Interviewer: A tyrosine on a helix of tRNA-specific adenosine deaminase sits in the middle of the site for this 87-residue minibinder.

The target is: MHKEFTSKDYYFMELALKQAELAFEEDEVPVGAVLVSPEGEVIAEKRNQMLRLCDPTAHAEILALREGAKKLGNYRLLGCKLYVTLEPCAMCAYAMVLARIEELIYATSDPKTGACGSLYNLLQDSRLNHQVMIRKNLCADKSQAILKKFFQQKR

The starting binder is: GRLGLSETDLNFIAKMVLEGEPIPKDLLGRHMPQPKTKADLLALLRAALAEYEGRSPELAAVLREAIAAVEAFEGDSAAEYYAERRR

A model of the two together, with the target as the first chain:
């Protein structure tokens, strides 16, 4: 039987979930992201900081891709994998295409704004110069719980 | 614990060893060198087992399984163990 996720995949998503919890504590939409090198090492751990940075594009994914590019000295992040607690929006999906990452793994779908399988799929559009592999539903219940709790508190 | 690794961290480590996945440096932290040899892997796993054997039956079971897998490997290199185990 072919295994969908390894223990390493779970470990990286747990790191992303911890970032989502920190965002929750900072009154940011609780999304976390972890960027992993081709060698399997963590390069960046980031969370939503739109309020803190006063920047509507300061999504976990964008911050992780920027830090990864800086650390590796290359805006092309070939072979890297990005673990995200919520399905990326169109902005972040296209940022991944520009960064040339190998694979996106996300915890829970976003039916309202998701651009990686829900509304559309920018990562697998064959018209683009690069496609990103997708695996989904890794730790979905835990991510959903954090998000539901956050938005319930905001009512 | 005495290793500076939580029960959760050790559970990930034991499972990664069983799956043939090298342990990420971040998981080991700054205080623990990456195991480079079979002996290094066994030392880490056995120290963890000694600490948790009476505290966590589930972790102890996974650690014993990981130890057995590493002991069965006939080489001396951790990298070769992971590569062979992944096959």
């Amino acid at each position: 039987m072919h295994k969908e996720f390894t223990s390493k995949d779970y470990y990286f998503m747990e790191l992303a979930l911890k970032q989502a919890e920190l965002a929750f504590e900072e009154d940011e939409v609780p999304v976390g992201a972890v960027l992993v090198s081709p060698e399997g090492e963590v390069i960046a751990e980031k969370r939503n900081q739109m309020l803190r940075l006063c920047d509507p594009t300061a999504h976990a994914e964008i911050l992780a891709l920027r830090e990864g590019a800086k650390k590796l000295g290359n805006y092309r992040l070939l072979g890297c994998k990005l673990y995200v607690t919520l399905e990326p929006c169109a902005m972040c999906a296209y940022a991944m295409v520009l960064a040339r990452i190998e694979e996106l793994i996300y915890a829970t779908s976003d039916p309202k704004t998701g651009a990686c399988g829900s509304l559309y799929n920018l990562l697998q559009d064959s018209r683009l110069n690069h496609q990103v592999m997708i695996r989904k539903n890794l730790c979905a219940d835990k991510s959903q719980a954090i998000l539901k709790k956050f938005f319930q508190q905001k009512r | 614990g005495r290793l500076g690794l939580s029960e959760t961290d050790l559970n990930f480590i034991a499972k990664m060893v069983l799956e043939g996945e090298p342990i990420p440096k971040d998981l080991l932290g700054r205080h623990m060198p990456q195991p480079k040899t079979k002996a290094d892997l066994l030392a880490l796993l056995r120290a963890a087992l000694a600490e948790y054997e009476g505290r966590s039956p589930e972790l102890a079971a996974v650690l014993r399984e990981a130890i057995a897998a590493v002991e069965a490997f006939e080489g001396d290199s951790a990298a070769e163990y992971y590569a062979e185990r992944r096959r």

How do they meet?

Designer: That tyrosine, the target's Tyr11, is surrounded by Phe12 and Met16 from the binder's first helix and Pro24, Asp26 and Leu27 from the following loop. Every structure and binding outcome here is computed rather than measured.

Interviewer: The first round is E19K, in that binder helix. How does it fare against the starting design?

Designer: Far worse, by prediction. The binder's Glu19 hydrogen-bonds to the backbone and side chain of the target's Ser7. Lysine cannot accept those bonds, which may explain why no reliable pose emerges.

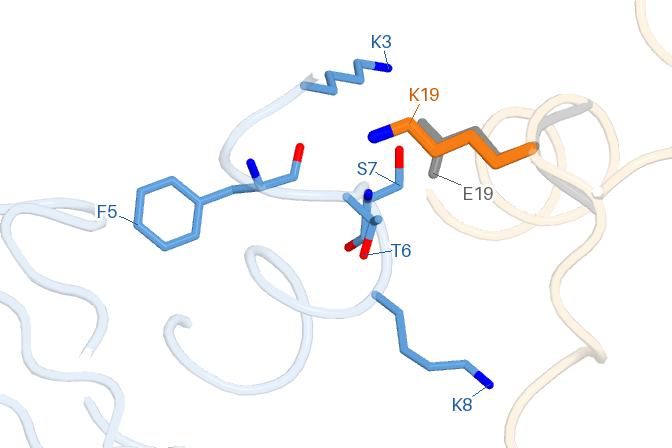
E19K is overlaid on the earlier pose near target Ser7, with the old side chain gray, the new one orange and target residues blue. Only one of the repeated predictions is pictured each time, with dashes for its possible hydrogen bonds; the text follows the consensus of the predictions, so the two can differ.

Interviewer: What is the impact of K15R, M16G and E19N together?

Designer: Strongly negative, in the prediction, with no dependable pose. Binder Lys15 only grazes target Ser7, but Met16 rests against target Ser7, Lys8 and Tyr11. Glycine removes that side chain and asparagine shortens position 19, though the effects cannot be separated.

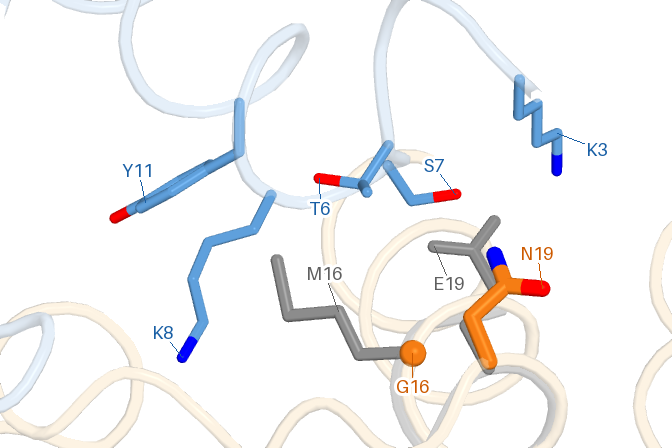
E19N and M16G are overlaid on the earlier pose beside target Ser7, Lys8 and Tyr11.

Interviewer: Is L27Q, in the loop, an upgrade or a downgrade?

Designer: A large predicted downgrade. Binder Leu27 lies against target Tyr11 and hydrogen-bonds to it through the backbone. Glutamine leaves the placement uncertain, perhaps because a polar amide covers the ring poorly.

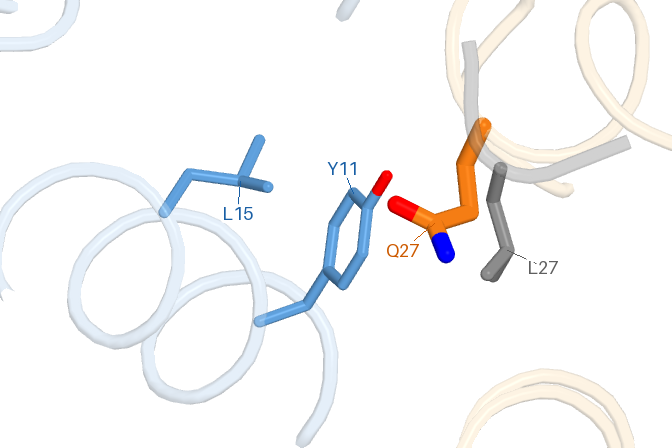
L27Q is overlaid on the earlier pose near target Tyr11 and Leu15.

Interviewer: Does L27V compromise recognition of the target?

Designer: Yes, predicted recognition suffers badly, and no convincing complex forms. Valine is hydrophobic but shorter and branched nearer the backbone, so meeting target Tyr11 probably depends on shape too.

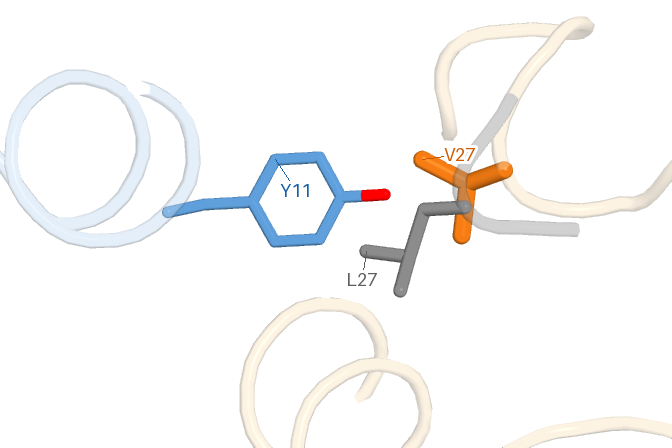
L27V is shown beside target Tyr11.

Interviewer: How does a variant with K15A, E21Q and L27W fare?

Designer: Much worse, as modelled, with its pose unresolved. Binder Glu21 loses the charge behind its salt bridge to target Lys8, position 27 grows bulky and position 15 shrinks. No single edit can be blamed.

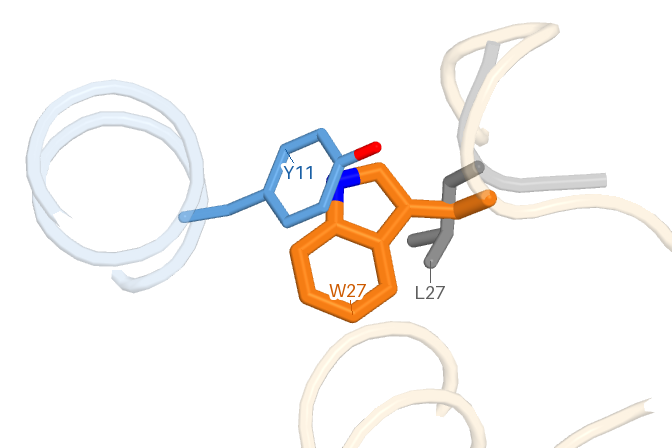
L27W is overlaid on the earlier pose beside target Tyr11.

Interviewer: How would you describe the impact of L27M?

Designer: Negative, the prediction says. Methionine still touches target Tyr11, and binder Asp26 now leans on that ring too, but the backbone hydrogen bond from position 27 disappears. Asp26 also trades one like-charged target neighbour, Glu45, for another, Glu41. Flexible methionine seems only a partial substitute.

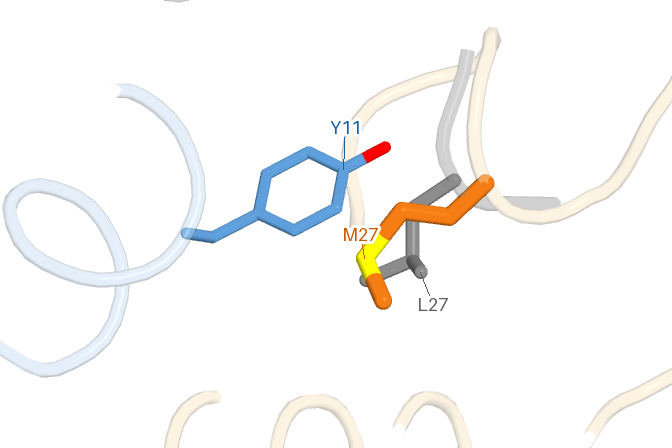
L27M is shown next to target Tyr11.

Interviewer: Are F12W, P24V and K25N together an upgrade or a downgrade?

Designer: A steep computed downgrade, without a trustworthy pose. Binder Phe12 sits against target Tyr10 and Tyr11, Pro24 against target Lys8, Tyr11 and Phe12, and Lys25 against target Glu41. Extra bulk or lost proline rigidity could be responsible, but this round isolates nothing.

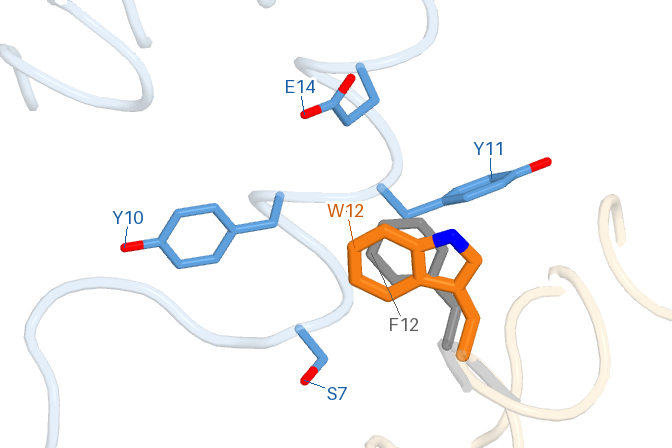
F12W is shown with target Ser7, Tyr10, Tyr11 and Glu14.

Interviewer: Does E21D, in the loop, compromise recognition?

Designer: No, predicted recognition improves, and this becomes the current lead. The salt bridge to target Lys8 gives way to simple packing against that lysine. Aspartate keeps the charge on a shorter side chain, but the contacts do not explain the gain.

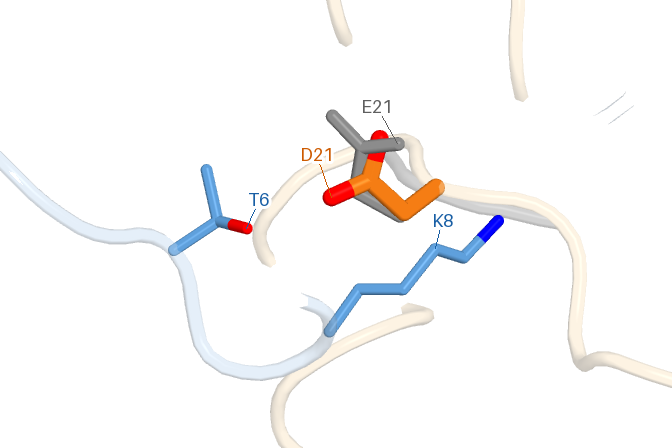
E21D is shown near target Thr6 and Lys8.

Interviewer: How does K25R fare against the current lead?

Designer: About equally, by prediction, so lysine stays. Either residue touches target Glu41 and hydrogen-bonds to it through the binder's backbone, which plausibly makes the swap neutral.

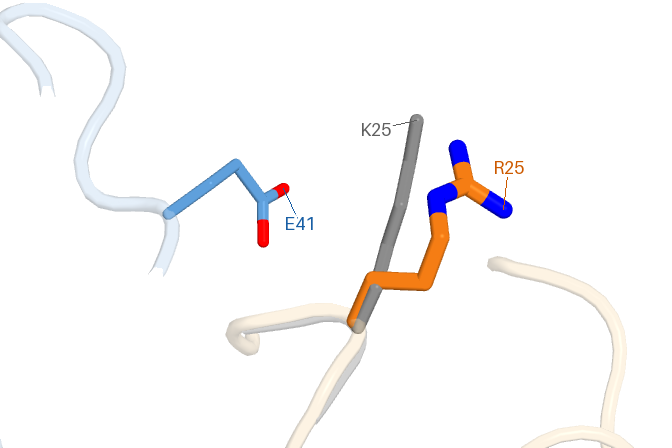
K25R is shown beside target Glu41.

Interviewer: What impact does F12M have on binding?

Designer: A strongly negative one is expected, and the binder finds no settled position. Phenylalanine offers target Tyr10 and Tyr11 a flat aromatic face that methionine presumably cannot imitate.

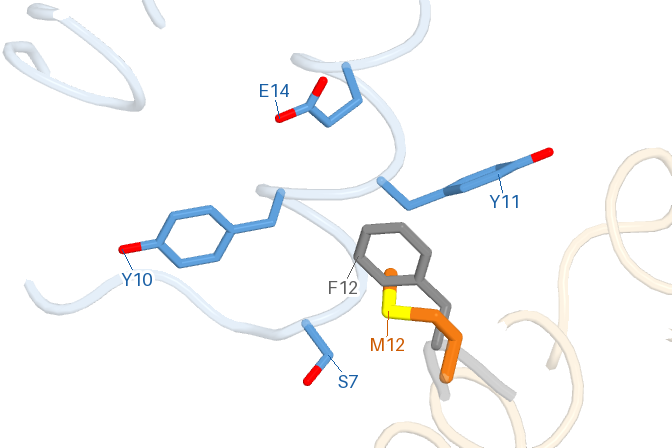
F12M is shown near target Tyr10 and Tyr11.

Interviewer: Is D21P an upgrade or a downgrade?

Designer: A major downgrade, as computed. Binder Asp21 lies against target Lys8, whereas proline yields no credible pose. It removes the charge and constrains the backbone, and either could matter.

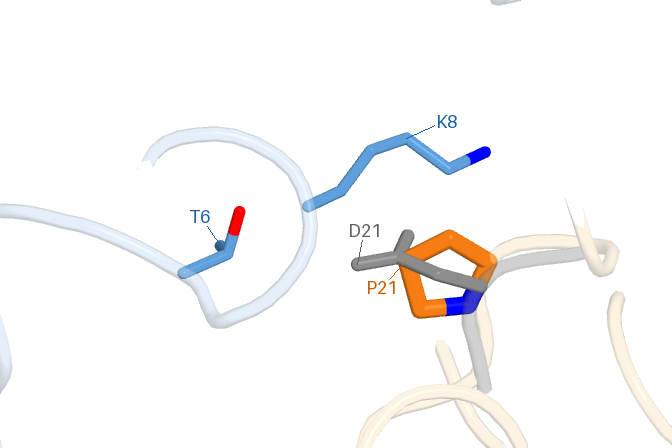
D21P is overlaid on the earlier pose near target Thr6 and Lys8.

Interviewer: Does L27F compromise recognition?

Designer: Yes, severely, in the prediction. An aromatic ring might seem a natural partner for target Tyr11, yet the placement becomes unreliable. I infer that leucine's particular shape suits this spot.

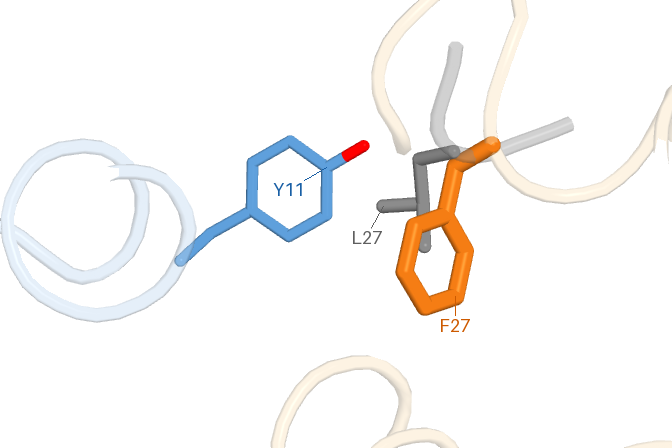
L27F is shown with target Tyr11.

Interviewer: How do D26T, M32R and R85I fare together?

Designer: Better, by prediction, and all three join E21D in the current lead. Binder Thr26 keeps the hydrogen bond to target Tyr11 and the contact with target Val42, while shedding a negative charge near target Glu45. Relieved repulsion is a plausible reason. Binder positions 32, in a loop, and 85, in the fourth helix, make no lasting target contact before or after, but their contribution cannot be excluded.

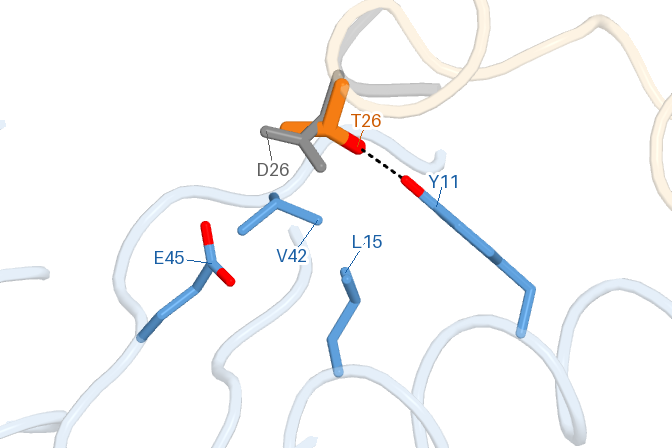
D26T is shown among target Tyr11, Leu15, Val42 and Glu45.

Interviewer: How would you describe the impact of E19M?

Designer: Sharply negative, as modelled. The hydrogen bonds to target Ser7 vanish, and methionine finds no consistent contact instead. Together with the lysine result, that suggests a need for a good hydrogen-bond acceptor.

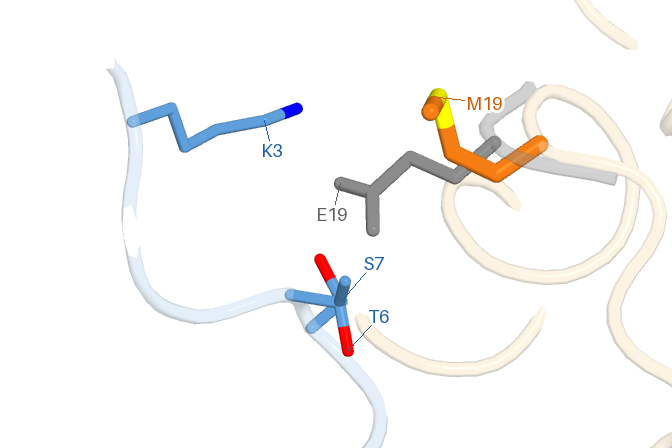
E19M is shown near target Lys3, Thr6 and Ser7.

Interviewer: Is D21N an upgrade or a downgrade?

Designer: A big predicted downgrade, leaving the pose in doubt. Asparagine is about aspartate's size but neutral, so negative charge near target Lys8 probably matters even without a salt bridge.

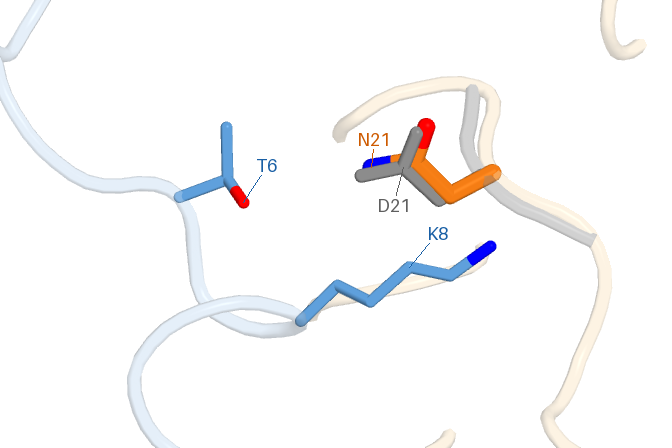
D21N is overlaid on the earlier pose beside target Thr6 and Lys8.

Interviewer: Do F12Q, M16Q and D21E together compromise recognition?

Designer: Yes, computed recognition falls steeply, with no clear bound arrangement. The binder helix turns polar where it covers target Tyr11, and position 21 reverts to the less favored glutamate. Each could contribute.

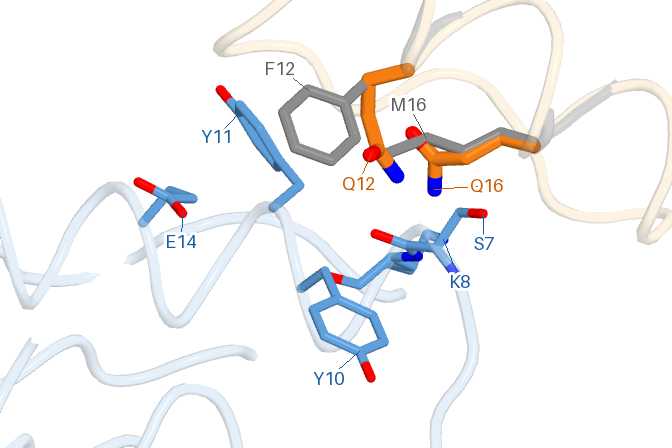
F12Q and M16Q are overlaid on the earlier pose near target Ser7, Lys8, Tyr10 and Tyr11.

Interviewer: Which design comes out best overall?

Designer: The one carrying E21D, D26T, M32R and R85I. It is predicted to be far better than the start, with a confidently modelled interface.

Its sequence is: GRLGLSETDLNFIAKMVLEGDPIPKTLLGRHRPQPKTKADLLALLRAALAEYEGRSPELAAVLREAIAAVEAFEGDSAAEYYAEIRR

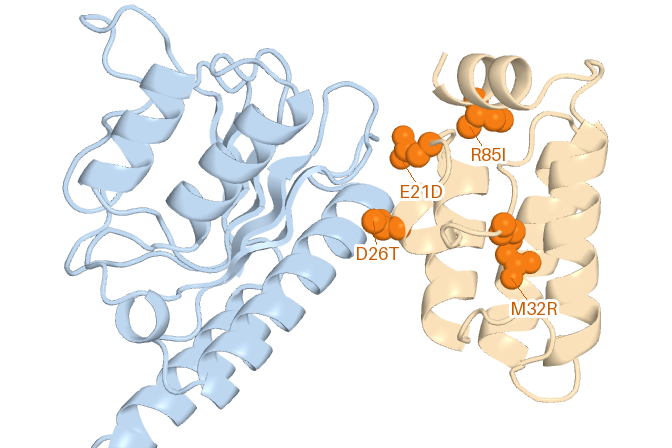
The whole final complex shows the target in pale blue and the binder in pale orange, with side chains that differ from the start as orange spheres.

Interviewer: So what does this target want from a binder?

Designer: The predictions favor closely fitted hydrophobic cover for target Tyr11. That means phenylalanine at binder position 12 and leucine at 27, alongside Met16 and Pro24, although those two are never edited alone. They also favor glutamate at 19, accepting hydrogen bonds from target Ser7, and a short acid at 21, beside target Lys8.

The binder loop's backbone takes part too, with positions 22, 25 and 27 bonding to target Lys8, Glu41 and Tyr11 respectively. Lysine or arginine serves at 25. At 26, a neutral hydrogen-bonding residue such as threonine looks preferable near target Glu45, though that evidence comes from combined edits.

The predictions argue against removing the acid at 19 or 21, giving up the ring at 12, or assuming that another hydrophobic residue can stand in for the binder's Leu27.